The target is a hypersensitive response-inducing protein from Magnaporthales, possibly a single domain of it, and the binder is a 66-residue miniprotein.

Target: MKFVAPATLLLSTAAAMAIEPRQAPDNVFVTVTNLQCQPHGTTCFYTFEVRSSPGSAPLVCSARAQAAGTIPSLPNEPCADPNAVFSFERQGAGKPASFDITWTSDWARGVQKVHGSHVFSSADFKTDNLGTQSYVGAKEFTISGLTTTLVIRD

Starting design: QAPSFRMSRRKGELVYETTPMTAAQARRKVRRYRRVLARETDERELRVARRKLRGLYLLYPDVLAQ

This is the structural model for those sequences.
């Protein structure tokens, strides 16, 4: 029986250093399972499930932040695979926000980084009458146009 | 901007940066640099072309597996 690897293992090898860099996927599929602040609380939650193909096991990228009501910017946080790091950035009220994710993998001659970004409109968030914000946008989105950086040490 | 493939050099490192290219776009760039190798006599230009081809082979091995 083969091991089913999470999405980030397609960009890195846990058992041995890769001889050649891994192929980056063309698309990454993201499910927003939690993006909201706790009603009447001081904690906001971030959970994104990231897949390199629709049927694959997800990489879970989750975090918490201390904030009342409004979902704050979240600087780089590790996903379940620490070679993947994600962030959520806000531009302010009525302005877009973004989800960013970067995979870093070592290979025999250097480092490979793959980066993807998704922009949320301000309409993707709702604030209730108590000032508590939650995500109400598309449950799933696709990141394409992934940028690859390949570093070769001489 | 459109699909890109860039090469730069910093402190003992060769850095390639790319946005996704189709197989056709990648093959066009390979053909471009192969023409440089076939026609050019300037060693600096030949060295750049060889390095560009190396990056394309590493990033798009399927295009070059013939």
């Amino acid at each position: 029986m083969k091991f089913v690897a999470p999405a980030t293992l397609l960009l890195s090898t846990a058992a041995a250093m890769a001889i050649e860099p891994r192929q980056a996927p063309d698309n990454v599929f993201v499910t927003v399972t939690n993006l909201q602040c706790q009603p009447h609380g001081t904690t906001c939650f971030y959970t994104f499930e990231v897949r390199s193909s629709p049927g694959s096991a997800p990489l879970v990228c989750s975090a918490r932040a201390q904030a009342a009501g409004t979902i704050p910017s979240l600087p780089n946080e590790p996903c379940a695979d620490p070679n993947a790091v994600f962030s959520f950035e806000r531009q302010g009220a009525g302005k877009p926000a973004s989800f960013d994710i970067t995979w870093t993998s070592d290979w025999a001659r250097g480092v490979q980084k793959v980066h993807g970004s998704h922009v949320f409109s301000s309409a993707d968030f709702k604030t209730d009458n108590l000032g508590t914000q939650s995500y109400v946008g598309a449950k799933e989105f696709t990141i394409s146009g992934l940028t690859t950086t390949l570093v070769i040490r001489d | 901007q459109a699909p890109s493939f860039r090469m730069s050099r910093r402190k003992g490192e060769l850095v390639y940066e790319t946005t996704p290219m189709t197989a056709a776009q990648a093959r066009r760039k390979v053909r471009r640099y192969r023409r440089v190798l076939a026609r050019e006599t300037d060693e600096r230009e030949l060295r750049v072309a060889r390095r560009k081809l190396r990056g394309l082979y590493l990033l798009y091995p399927d295009v070059l597996a013939q």

All structures here, and all verdicts on whether binding rises, falls or holds, come from computation rather than measurement. Residues are the binder's unless marked as the target's.

The binder's second strand pairs with the target's C-terminal strand: G12, L14, Y16 and T18 form backbone hydrogen bonds with target D154, I152, L150 and T148, respectively. E13 makes a salt bridge to target R153, and V15 rests on target V151. From the second helix, R54, L58 and L59 cover target L150 and I152, while P61 meets target Q23.

## Mutant 1: R9M/E13Y/E17F

R9 grazes target D154, E13 contacts target V151 and R153, and E17 lies against target T149. The mutant is predicted to impair binding severely, and has no reliable pose. Losing the salt bridge to target R153 may contribute, though three charges disappear together.

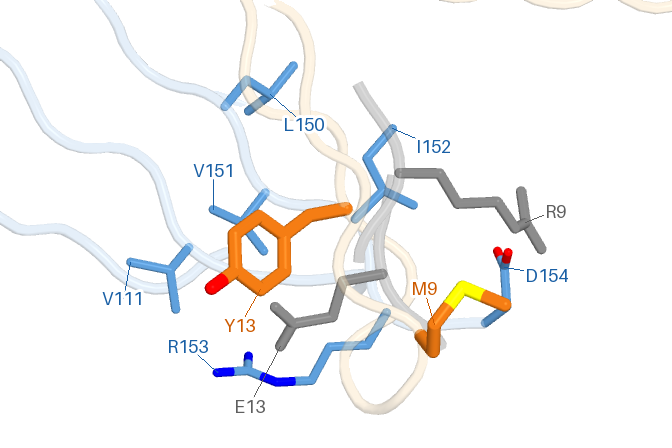
E13Y and R9M, overlaid on the earlier pose near target V151, R153 and D154, with old side chains gray, new ones orange and target residues blue. In every panel, a dashed line is a polar contact in that particular model; the description keeps to bonds found in a majority of the models.

## Mutant 2: R10K/V15I/L59F

R10 has no stable target contact, V15 sits on target V151, and L59 on target L150. Computed binding goes down, and the binder's placement becomes uncertain. Both contacting side chains grow, so crowding is a possible cause.

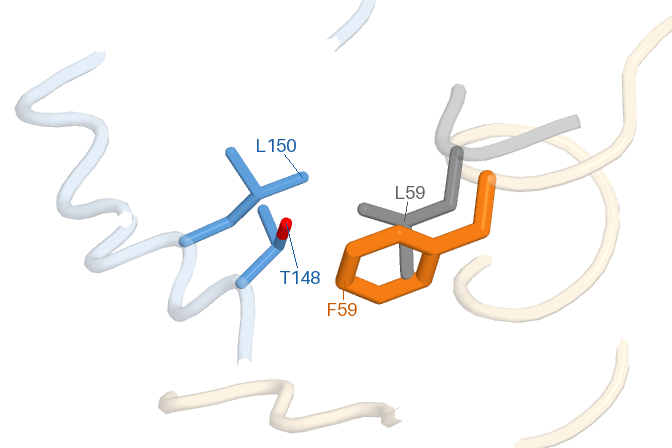
L59F beside target T148 and L150.

## Mutant 3: G12S/E13T

G12 bonds through its backbone to target D154, next to the E13 salt bridge. The result is a large predicted loss, with no dependable pose. Threonine cannot replace the charge, and serine may restrict a loop shape that glycine allows.

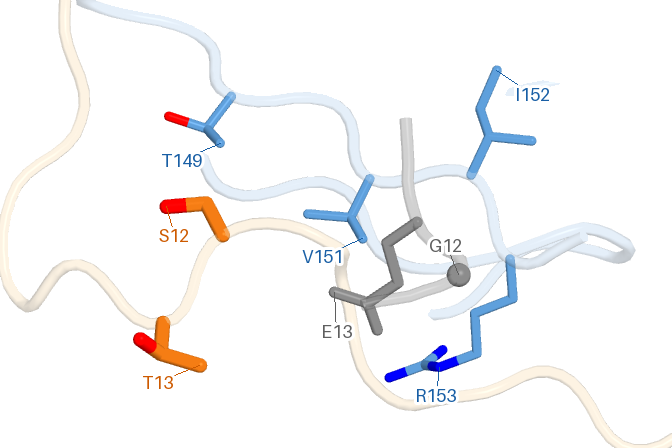
G12S and E13T, overlaid on the earlier pose near target V151, I152 and R153.

## Mutant 4: T19D/L58F/L59V

T19 skims target L146 and T147. L58 contacts target P21, W107 and L150, and L59 shares that last partner. This mutant comes out far behind in the prediction, without a settled pose. Enlarging one leucine while shortening the other may spoil the helix's fit.

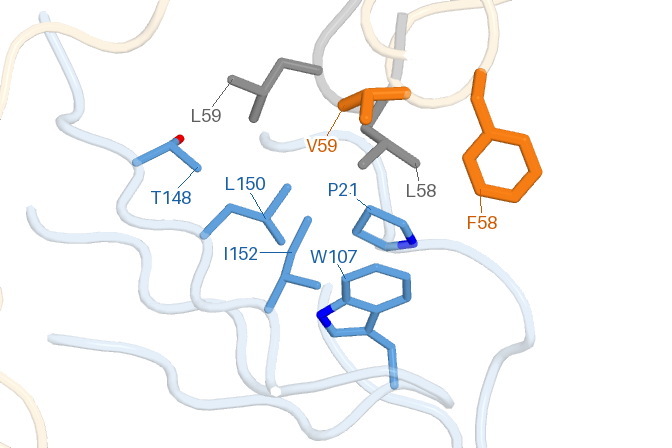
L58F and L59V, overlaid on the earlier pose near target P21, W107 and L150.

## Mutant 5: E13D/L59Y

E13 reaches target R153, and L59 leans on target L150. The pair is predicted to destabilize the complex greatly, leaving its geometry unresolved. Aspartate keeps the charge but may fall short of the arginine, and tyrosine may be too bulky.

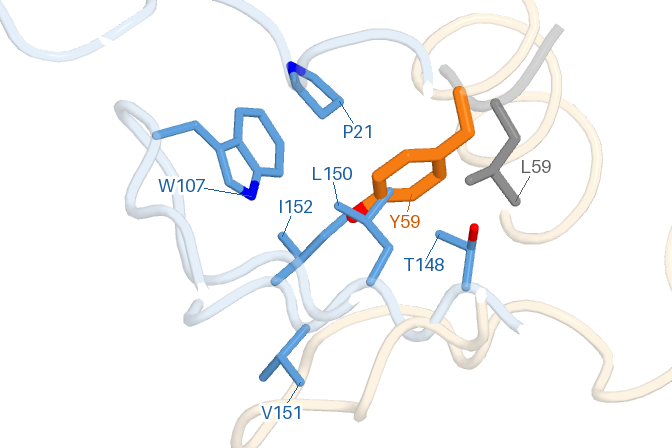
L59Y, overlaid on the earlier pose near target T148 and L150.

## Mutant 6: E17T/R51D

E17 rests on target T149, while R51 has no lasting target contact. Computed binding goes up, making this the best design so far. T17 only brushes target T147, T148 and T149, and D51 gains no partner. The contacts do not explain the gain, though threonine's preference for strands could help.

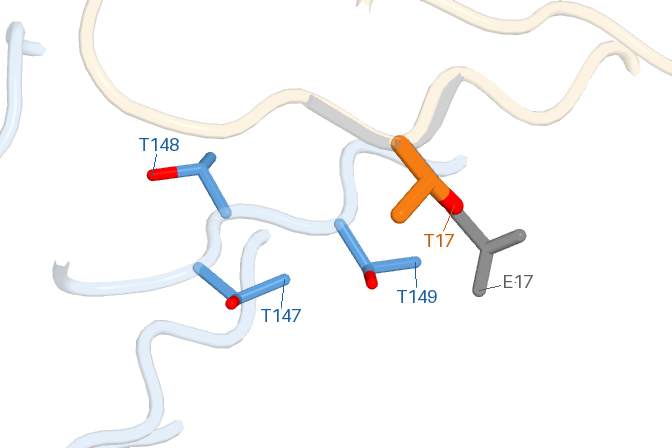
E17T opposite target T147, T148 and T149.

## Mutant 7: Y16M/T19Y/L59E

Y16 covers target L150 and I152, T19 grazes target L146 and T147, and L59 touches target L150. Predicted binding drops sharply, and no trustworthy pose emerges. Removing a ring and introducing a charge probably both suit this hydrophobic patch poorly.

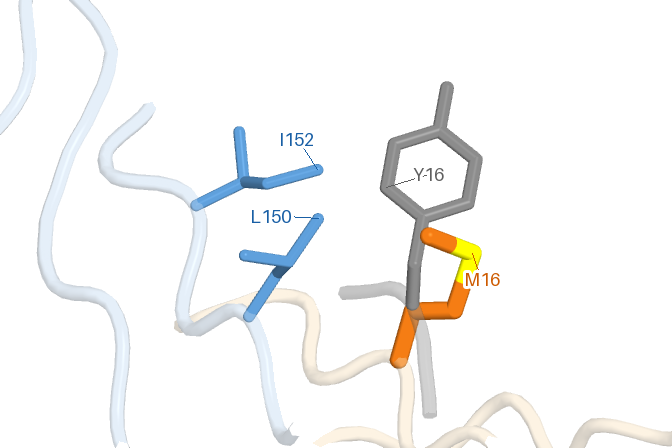
Y16M beside target L150 and I152.

## Mutant 8: Y16F/T41G/E43R

Y16 bonds to the backbone of target L150 and lies over target L150 and I152. T41 and E43 make no steady target contact. The mutant is predicted to improve binding, and all three substitutions are kept. F16 preserves the tyrosine's contacts, suggesting the hydroxyl is dispensable. G41 and R43 remain uninvolved, so the source of the gain is unclear.

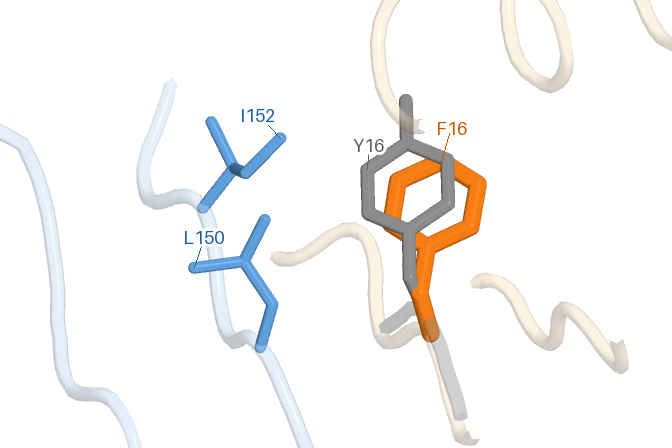
Y16F against target L150 and I152.

## Mutant 9: G12R/P20V/R54Y

G12 bonds to target D154, and P20 sits on target G145 and L146. R54, although close to the like-charged target R109, now forms a salt bridge with target D154. The prediction puts this mutant far behind the best design so far.

R12 keeps the backbone bond, but V20 only skims target A24, D26 and L146. Y54 trades the salt bridge for a hydrogen bond to target R109 and contact with target I152. L14 gains packing on target I152 and T17 a hydrogen bond to target T149, while F16 loses packing on target L150 and L58 on target P21. The lost contacts apparently outweigh the new ones.

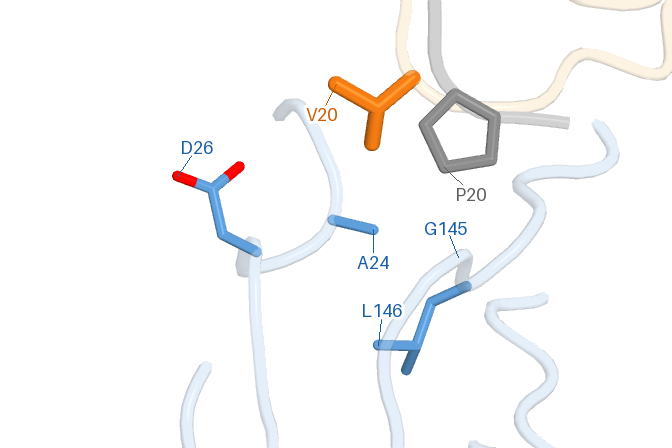
P20V near target A24, D26, G145 and L146.

## Mutant 10: A26I/R28A/L58A/D62E

Of these four, only L58 steadily engages the target, at P21, W107, L150 and I152. The combination is predicted to stabilize the complex and is carried forward. A58 makes only faint contacts, while E62 lies against target Q23 and forms a hydrogen bond with it involving the backbone. I26 and A28 gain no partners. A smaller residue at 58 may let the helix settle toward target Q23, but no substitution is tested alone.

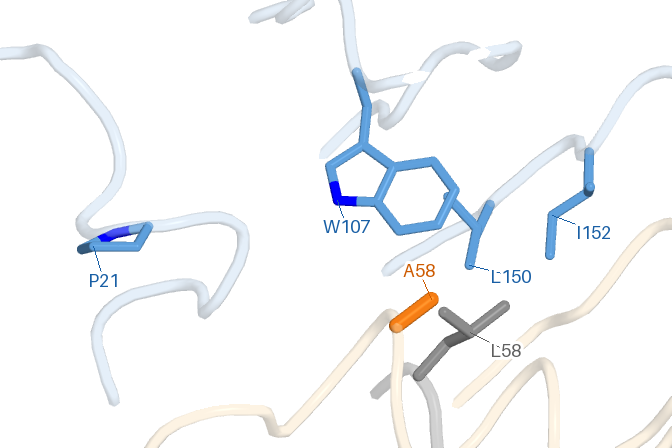
L58A facing target P21, W107, L150 and I152.

## Mutant 11: L46R/P61G

L46 has no consistent target contact, and P61 rests on target Q23. This brings a predicted gain and becomes the best design so far. Neither new residue holds a target contact, and E62 stops packing on target Q23. However, L59 gains a backbone hydrogen bond to target Q23, and E13 regains its salt bridge to target R153, which had lapsed. Replacing proline may free the neighboring backbone to form the new bond.

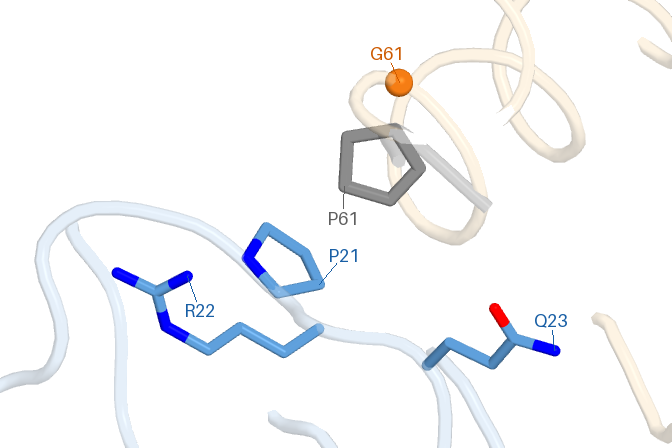
P61G near target P21, R22 and Q23.

## Mutant 12: T17E/A58R

T17 lightly touches target T148 and T149, and A58 grazes target P21, L150 and I152. Computed binding falls steeply, with no clear pose. Earlier designs accommodated E17, so suspicion falls more on R58, a long, charged side chain in a largely nonpolar site near target R109.

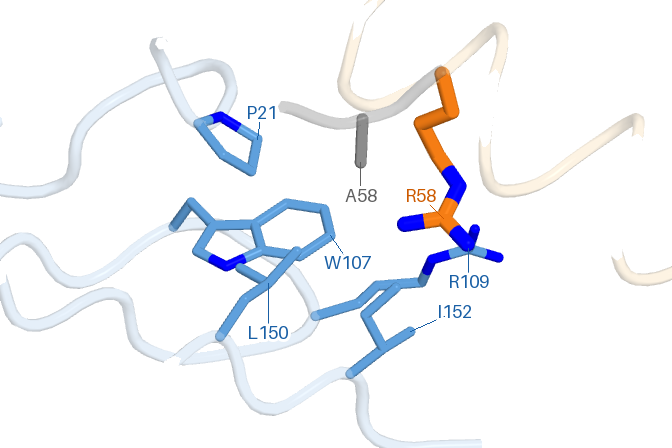
A58R, overlaid on the earlier pose near target W107, R109 and L150.

## Mutant 13: Q1L/E13K/L14I/P20L

Q1 brushes target G145, and P20 rests on it. E13 pairs with target R153, and L14 bonds to the backbone of target I152. A large predicted loss follows, and the binder cannot be placed reliably. Lysine would likely repel target R153, though the other substitutions may also matter.

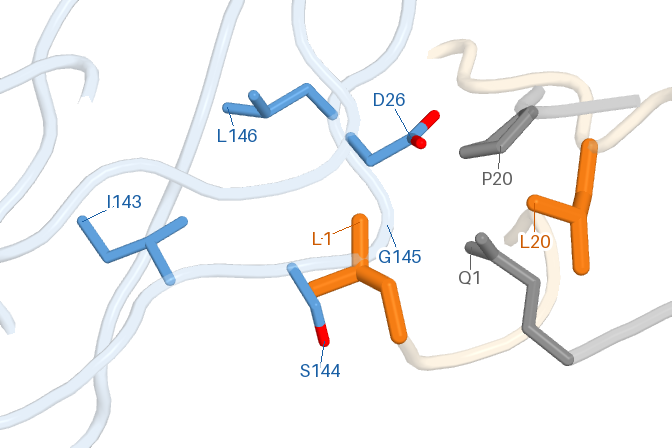
P20L and Q1L, overlaid on the earlier pose near target D26, G145 and L146.

## Mutant 14: T18N/R54L

T18 bonds to the backbone of target T148, and R54 pairs with target D154 near target R109. The mutant is predicted to impair binding greatly. N18 retains the backbone bond, but L54 only packs on target I152. The E13 salt bridge also disappears, as do the contacts of L59 and Y60 with target Q23. As with R54Y, this suggests that attraction to target D154 outweighs repulsion from target R109.

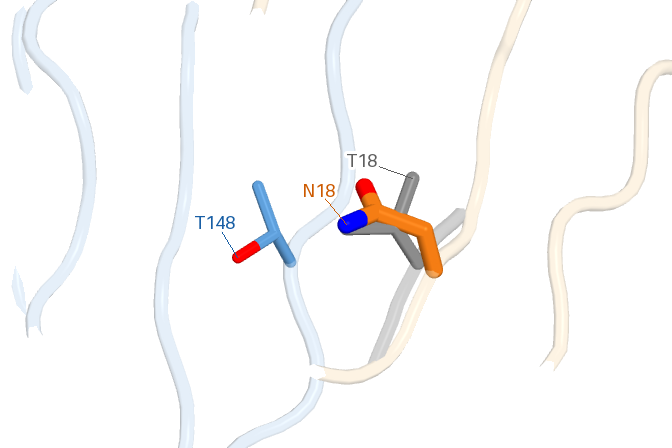
T18N opposite target T148, with the old binder overlaid on the new pose.

## Mutant 15: E13D/F16V/A58R

E13 pairs with target R153, F16 covers target L150 and I152, and A58 makes slight contact with the same patch. This mutant trails far behind in the prediction and lacks a credible pose. E13D and A58R each appeared in earlier losses, and valine probably covers less of the patch than a ring does.

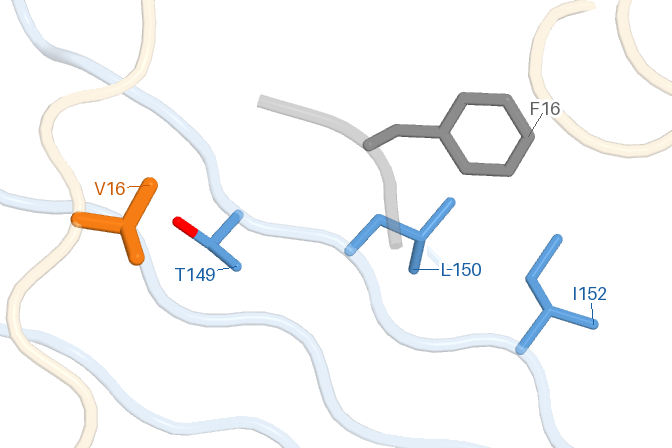
F16V, overlaid on the earlier pose near target L150 and I152.

## Mutant 16: V15I/A58W/V63N

V15 sits on target V151, A58 grazes target P21, L150 and I152, and V63 skims target Q23. Computed binding goes down substantially. I15 and N63 keep their predecessors' contacts. W58 presses against target P21, W107, R109 and I152, but L59 loses its backbone bond to target Q23. The large ring may prop the helix away from that loop.

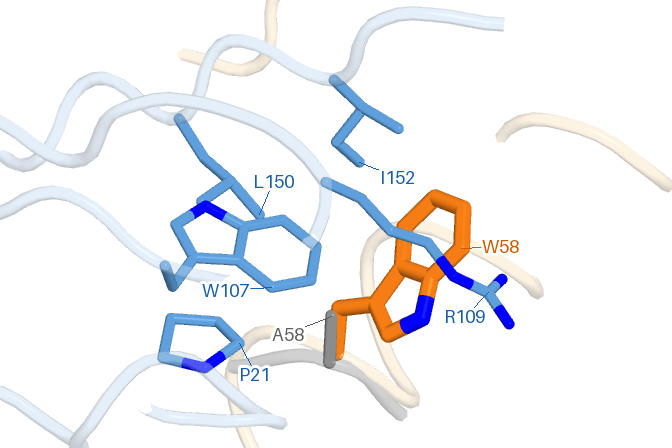
A58W among target P21, W107, R109, L150 and I152.

## The final design

Mutant 11 is the best overall, with far better predicted binding than the start and a confidently modelled interface. It carries Y16F/E17T/A26I/R28A/T41G/E43R/L46R/R51D/L58A/P61G/D62E.

Final design: QAPSFRMSRRKGELVFTTTPMTAAQIRAKVRRYRRVLAREGDRRERRVARDKLRGLYALYGEVLAQ

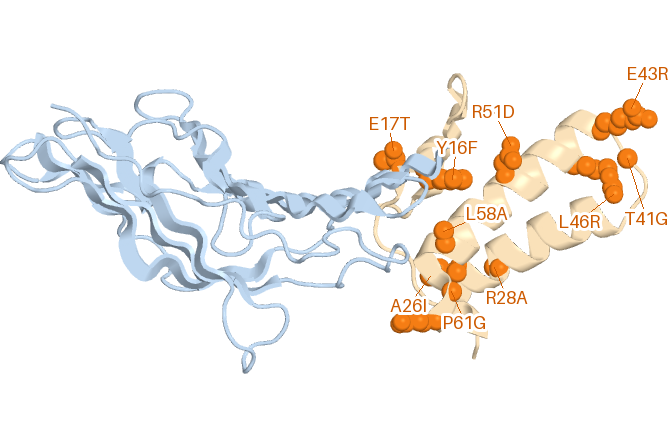
The final complex, with the target pale blue, the binder pale orange and side chains that differ from the start as orange spheres.

## What the target wants

Every mutant combines substitutions, so these preferences are inferences. The predictions favor a strand paired through positions 12, 14, 16 and 18 with the target's T148 to D154 stretch, with V15 on target V151 and P20 on target G145. Position 16 suits an aromatic ring over target L150 and I152, and threonine suits position 17.

Complementary charges flank this core: E13 with target R153, R54 with target D154 and, in the final model, E62 with target R22. On the helix, the predictions favor a small residue at 58, leucine at 59 against target T148 and L150, and glycine at 61. In that arrangement the L59 backbone and Y60 both reach target Q23.

The predictions argue against shortening, neutralizing or reversing E13, removing the charge at 54, or losing the ring at 16. They also disfavor replacing G12, P20 or L59, and putting aromatic residues or arginine at 58, where extra contacts need not mean better computed binding.